Client: Which surface of the target does this nanobody cover? The target is the Clp protease adaptor ClpS from Planctomycetota: MTTREPEIEHASSGSENATATATRPAPPRLDRLPPYKVLLHNDDVNEVGHVVASIVELTPLRKEEAFHRTVEAHETGVSLILVTHKERAELYRDQFRTKRLSVSIEPGE

The starting nanobody is: QLQLVESGGGLVQAGGSMRLSCAASRNVIDQLVGWHRQAPGKQRELVAKIYDDVTLYADSVKGRFTISRDNTKNTVYLQMNSLKVEDTAVYYCAAPKFGGSLDYWGQGTQVTVSS

Modelled complex:
Amino acid sequence: MTTREPEIEHASSGSENATATATRPAPPRLDRLPPYKVLLHNDDVNEVGHVVASIVELTPLRKEEAFHRTVEAHETGVSLILVTHKERAELYRDQFRTKRLSVSIEPGE
Amino acid sequence: QLQLVESGGGLVQAGGSMRLSCAASRNVIDQLVGWHRQAPGKQRELVAKIYDDVTLYADSVKGRFTISRDNTKNTVYLQMNSLKVEDTAVYYCAAPKFGGSLDYWGQGTQVTVSS
């Protein structure tokens, strides 16, 4: 019940499986928190400026990348904003909903 | 409602330059504004887009075309340099919402590049 790995976003997470608890043994090479995609969907209500500003406010993306993600969603219907673990992805989805933007999450396979 | 009027098209020799203008009937600072083009027998393709001070270009025009805006004139420009025959097309200015179903499009301006 307590095998959940710490919430870590950066690339240092290993690919080895979790160990059975020992303080010093090699932990599982991969923390098996499954990646979740955070997907922004277009809509015919919001202006592009609001979308770009929302991405910059809520995520670590800078303005130029936020703009490119916005254009991708406009052109194709959906854009992958980022990949993170499930709880962080759920937070992003809820935060974007407060901006009246449509975000979904799905496992990252 | 928003109206867009393109101008500046015409005939130019390969290697030459041309500037297109897109005049908007009102301020478009919060909108994505850009240029698309359609060559005979081809599908319309993205050329360039601008929002505020950020831009995006199609790979085929990077380094040769520059999109810019003058908010005091509600006008978006496309500076086209080092023109090639394959740049021949009707160029359309557009200002869509975030989704594509409420598009404001101009009538288009013909650009013809001769060898």

Consultant: It covers a helical face and the acidic loop beside it. With each chain numbered sequentially, not by an antibody scheme, CDR1 and CDR2 lie against target V48, F67 and V71, flanked by salt bridges to target K63 and E75. CDR3 meets target H74 and the loop from N42 to E47. All structures and effects on binding here come from calculation rather than experiment.

Client: Taking that design as the baseline, what does T55V in CDR2 do?

Consultant: It is predicted to be neutral. The backbone hydrogen bond to target H68 goes, and valine only grazes H68 and F67. Nearby binder residues also lose some packing, so this region appears to tolerate a little loosening.

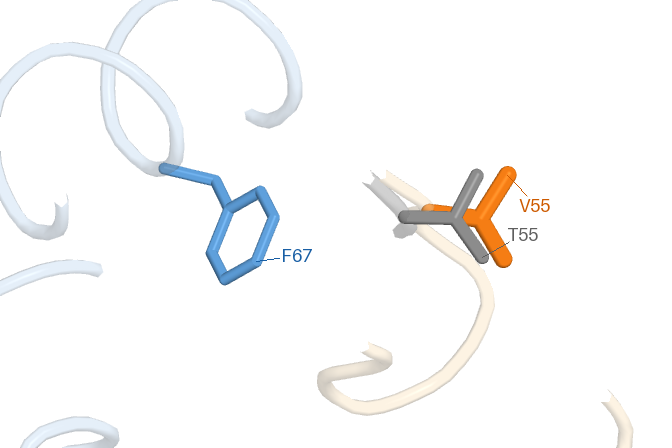
T55V beside target F67, with the old side chain gray, the new one orange and target residues blue. Each close-up shows one of several predicted models, with close polar atoms joined by dashes; a bond that most other predictions lack is treated as absent in the text.

Client: And L32I, in CDR1?

Consultant: Predicted binding is about the same. Isoleucine keeps leucine's contacts with target V48 and F67 but loses H74. Binder Q31 gains a hydrogen bond to target E47 while some CDR2 contacts disappear, possibly an even trade. The baseline keeps leucine.

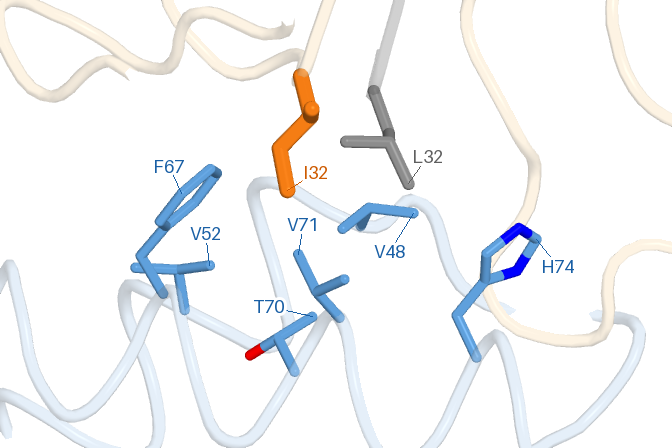
L32I among target V48, F67, V71 and H74.

Client: What about Y51R, D52L and L56F together in CDR2?

Consultant: That variant is a far poorer predicted binder. In the baseline, Y51 rests on target V48, G49 and F67, D52 pairs with target K63, and L56 lies against target H68 and V71. The variant cannot be placed reliably, so its contacts are unknown. Putting a charge beside a nonpolar patch while removing a salt bridge may be costly, but no single change can be blamed.

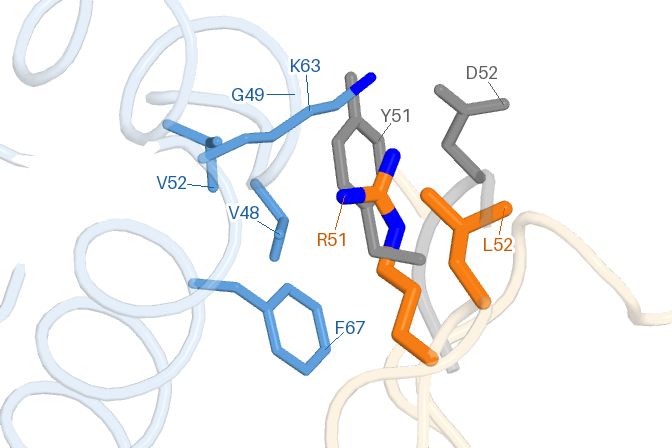
Y51R and D52L near target V48, G49, K63 and F67.

Client: How does L56A fare alone?

Consultant: It makes little difference to predicted binding. Alanine gives up leucine's packing against target H68 and V71 and finds no lasting contact, which suggests that this packing is dispensable here. The baseline stays as it is.

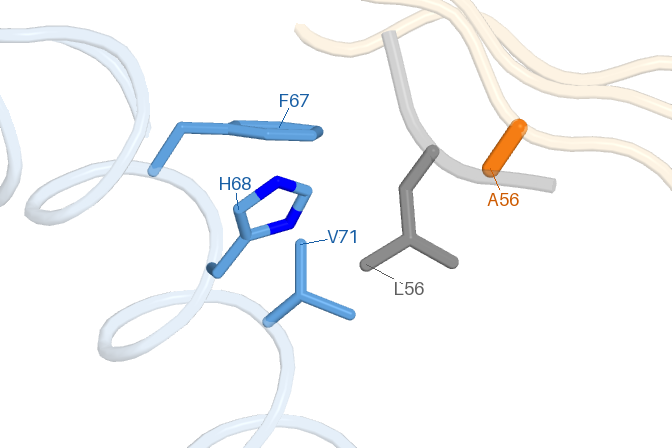
L56A opposite target F67, H68 and V71.

Client: What happens with D53N, in the same loop?

Consultant: Predicted binding holds level. The salt bridge to target K63 dwindles to a faint contact with the uncharged asparagine. Binder D52 still pairs with that lysine, perhaps making the neighbouring acid redundant. The change is not kept.

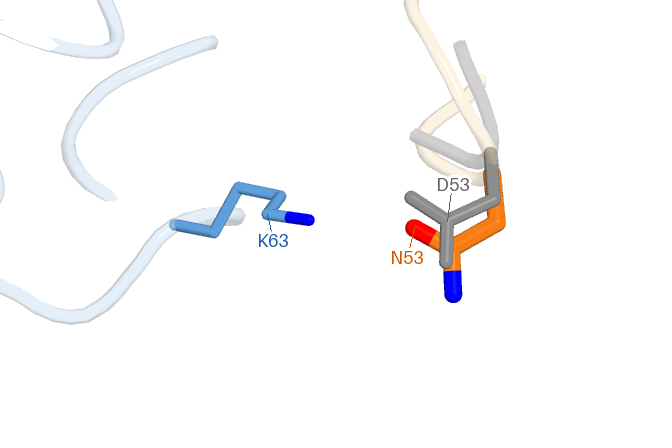
D53N beside target K63.

Client: Suppose Y51I and T55E in CDR2 are combined with F98M in CDR3?

Consultant: The combination is predicted to weaken binding. It replaces the tyrosine over target F67, the threonine at target H68, and a phenylalanine lodged among target N42, V51, T70 and A73. Losing both rings may matter, but without a dependable model of the complex the cause stays open.

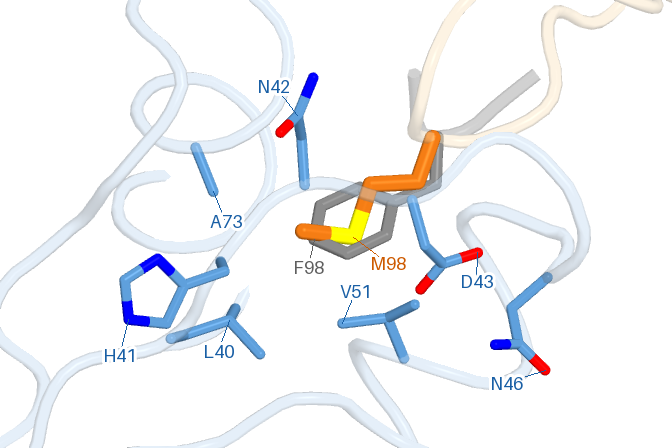
F98M among target N42, D43, N46, V51 and A73.

Client: And Y51V with L56Y and F98H?

Consultant: A large predicted loss. Binder position 51 shrinks where it covered target V48 and F67, position 56 grows where it met target H68, and position 98 becomes more polar. Again no trustworthy arrangement emerges, and this variant cannot separate their effects.

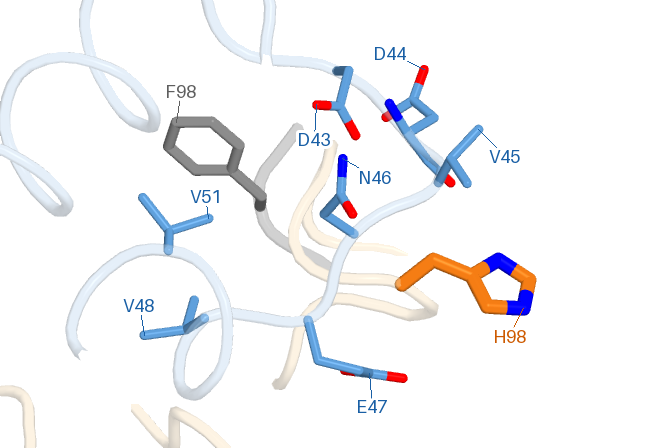
F98H, with the variant laid onto the earlier design's pose, near target D43, N46, E47 and V51.

Client: What does F98H do by itself?

Consultant: Predicted binding is much stronger, and this becomes the baseline. Histidine leaves the pocket that phenylalanine occupied and instead packs against and hydrogen bonds to target E47, a reasonable partner for a polar ring. CDR3 rearranges: binder D103 gains a hydrogen bond to target H74, while K97 loses its bonds to target E47 and H74, and G99 its backbone bond to target D43.

Those contacts hardly explain the size of the gain. The result does suggest that the previous loss involved Y51V, L56Y or their interplay with histidine.

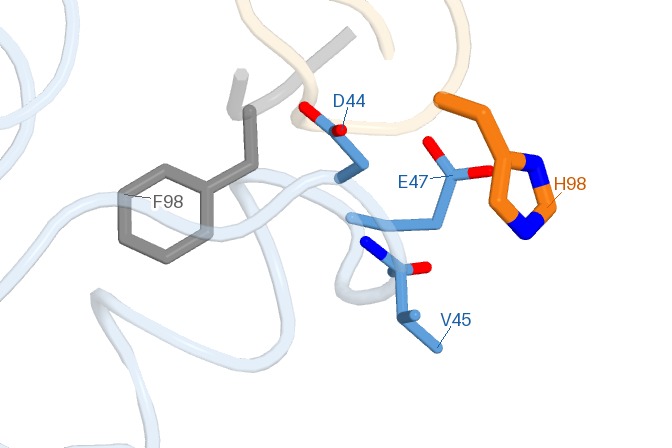
F98H, with the old binder laid onto the new pose, beside target D44, V45 and E47.

Client: On that baseline, what about L56M?

Consultant: It is predicted to be deleterious. Methionine touches target H68 and V71 just as leucine does, and binder K49 adds packing against target E75, so the contacts offer no explanation. Ordering a more flexible side chain might carry a cost that alanine avoided on the earlier baseline.

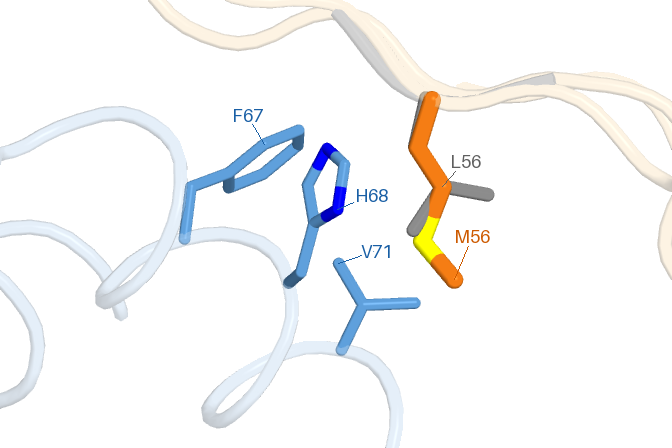
L56M against target F67, H68 and V71.

Client: How about P96A, H98G and G99V together in CDR3?

Consultant: This is a far better predicted binder, and all three changes enter the baseline. Position 96 still only brushes target H74, and G98 gives up histidine's hydrogen bond to target E47. Position 99, formerly in marginal contact, now packs among target N42, V48, V51, T70, A73 and H74, and its backbone hydrogen bonds to the backbone of target D43, D44 and N46.

Valine thus occupies much of the pocket that F98 once used. Plausibly it supplies a nonpolar anchor while the adjacent glycine lets the loop bend into place, though the changes are not tested separately.

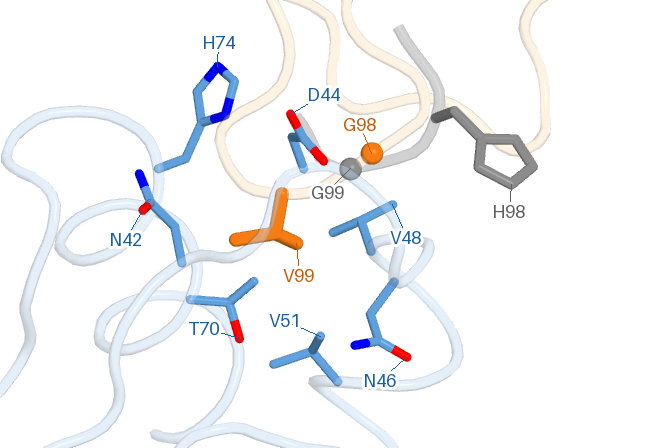
G99V and H98G among target N42, D44, N46, V51 and H74.

Client: What does V99I do at that position?

Consultant: Predicted binding is essentially unchanged, and valine stays. Isoleucine preserves the backbone bonds and the packing against target N42 and V51, but loses V48, T70, A73 and H74. Backbone pairing with a branched nonpolar side chain may matter more than the exact packing partners.

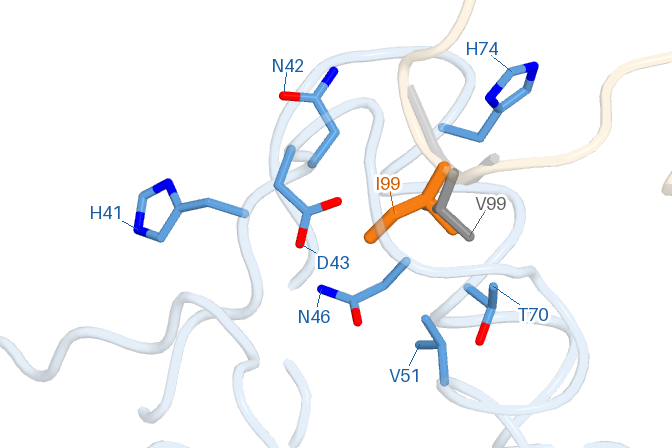
V99I among target N42, D43, N46 and V51.

Client: Back in CDR2, what about V54I?

Consultant: That is a predicted loss. Valine touches target K63, E64 and F67, whereas isoleucine misses E64. Binder Y51 gains a hydrogen bond to the backbone of target G49, but binder D52, T55 and L46 lose their respective links to target K63, H68 and E75. The extra methyl group may fit awkwardly against this helix.

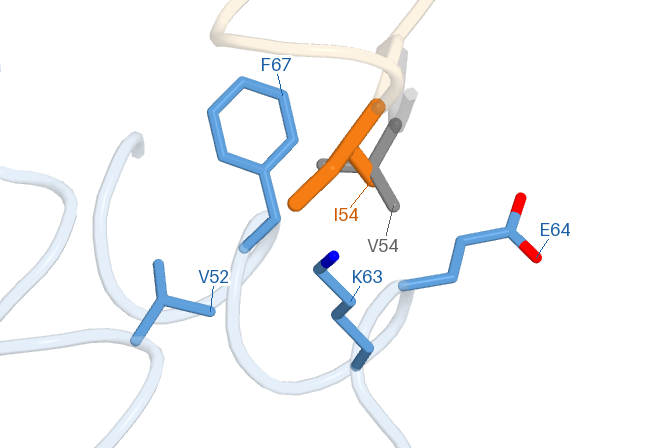
V54I beside target K63, E64 and F67.

Client: And D103Q, in CDR3?

Consultant: Predicted binding is weaker. Glutamine retains the hydrogen bond to target H74 and even adds packing there. However, binder V99 loses its backbone bonds to target D43 and D44 and its contact with T70, while binder G100 takes over the bond to D43. The longer, neutral side chain seems to shift the loop's alignment.

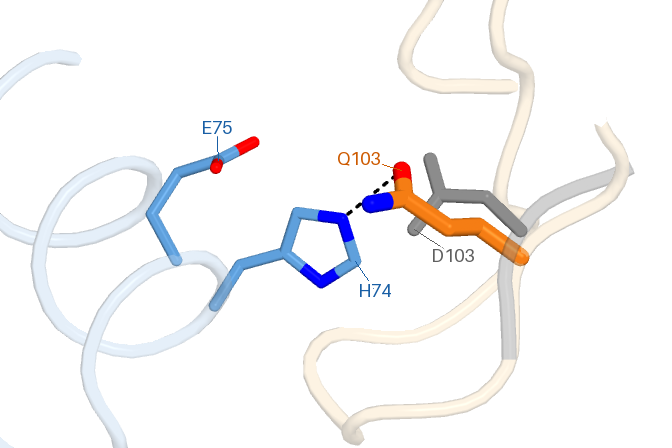
D103Q near target H74 and E75.

Client: How does I50Y in CDR2 compare?

Consultant: It is predicted to be neutral and is not carried forward. Either residue merely skims target F67, so the ring probably has little to add. Binder D103 also comes near the like-charged target E75, with no evident net cost.

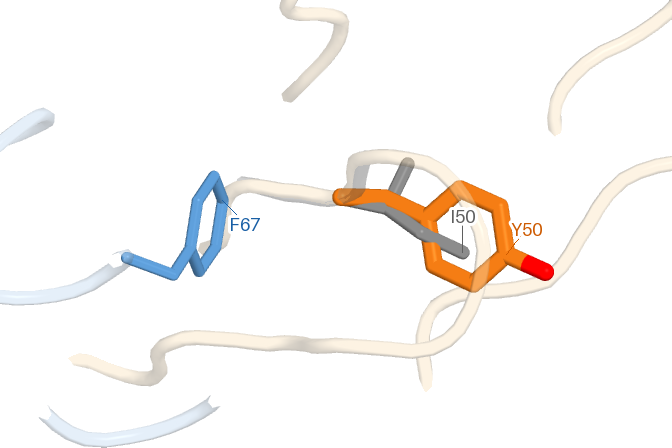
I50Y near target F67.

Client: What if I50R and Y51P in CDR2 come with G98V in CDR3?

Consultant: Together they are predicted to weaken binding greatly. Arginine makes no stable contact, and proline keeps target F67 but loses tyrosine's reach to V48 and G49. V98 packs against target D44 and V45, where glycine hardly engaged the loop, and binder D52 loses its salt bridge to target K63. Proline may distort CDR2, or valine stiffen CDR3, but their shares are unknown.

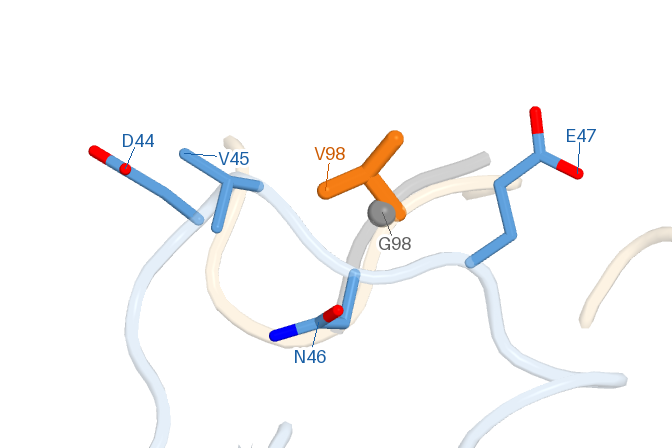
G98V beside target D44, V45, N46 and E47.

Client: What is the outcome for V54L?

Consultant: There is no clear predicted gain or loss, so valine remains. Leucine keeps target K63, E64 and F67. As with isoleucine, binder Y51 gains its hydrogen bond and D52 loses its salt bridge, so that bridge alone is unlikely to explain V54I. Side-chain shape, and keeping contact with target E64 and H68, may be the difference.

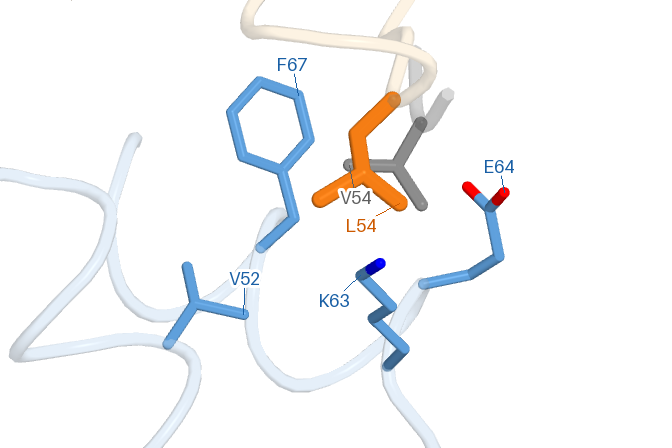
V54L beside target K63, E64 and F67.

Client: And Y51D?

Consultant: The variant is a poorer predicted binder. Aspartate still touches target V48 and F67 but loses G49, and binder K97 loses the salt bridge to target E47 and the backbone bond to target V48 that it has in this baseline. A short, charged side chain probably suits this nonpolar patch less well than an aromatic ring.

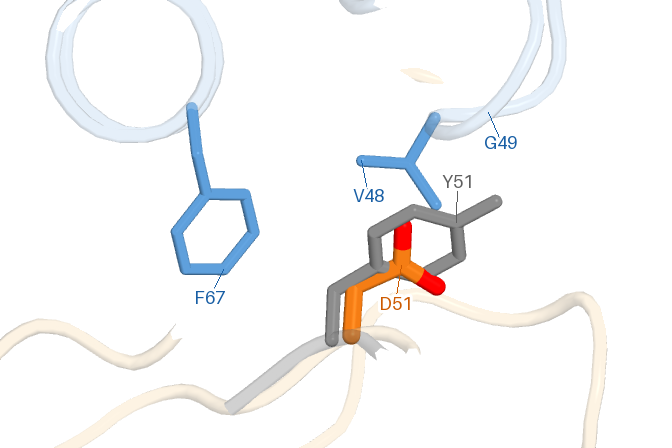
Y51D against target V48, G49 and F67.

Client: Which design comes out best overall?

Consultant: The one carrying P96A, F98G and G99V relative to the start, with position 98 reached by way of histidine. Its predicted binding is far stronger than the starting design's, and its interface is modelled with confidence: QLQLVESGGGLVQAGGSMRLSCAASRNVIDQLVGWHRQAPGKQRELVAKIYDDVTLYADSVKGRFTISRDNTKNTVYLQMNSLKVEDTAVYYCAAAKGVGSLDYWGQGTQVTVSS

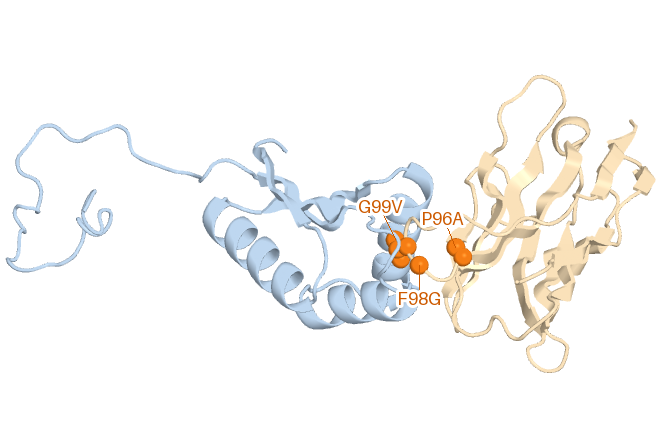
The whole final complex, with the target pale blue, the binder pale orange and side chains that differ from the start as orange spheres.

Client: So what does this target want from a binder?

Consultant: The predictions favor a branched nonpolar residue, valine or isoleucine, at binder position 99, seated by target N42 and V51 with its backbone paired to target D43, D44 and N46. Small residues at 96 and 98 accompany it in the best design, and aspartate is preferred to glutamine at 103, opposite target H74.

On the helical face, they favor nonpolar cover for target V48 and F67: tyrosine at binder position 51, leucine or isoleucine at 32, and valine or leucine at 54. Binder K49 pairs with target E75, and binder D52 and D53 with target K63, although the charge at 53 appears optional.

They disfavor isoleucine at 54, methionine at 56 and, in the starting loop, phenylalanine at 98 despite its extensive contacts. Every variant replacing Y51 is a poorer predicted binder, although only aspartate is tested alone, so keeping that tyrosine is the cautious choice.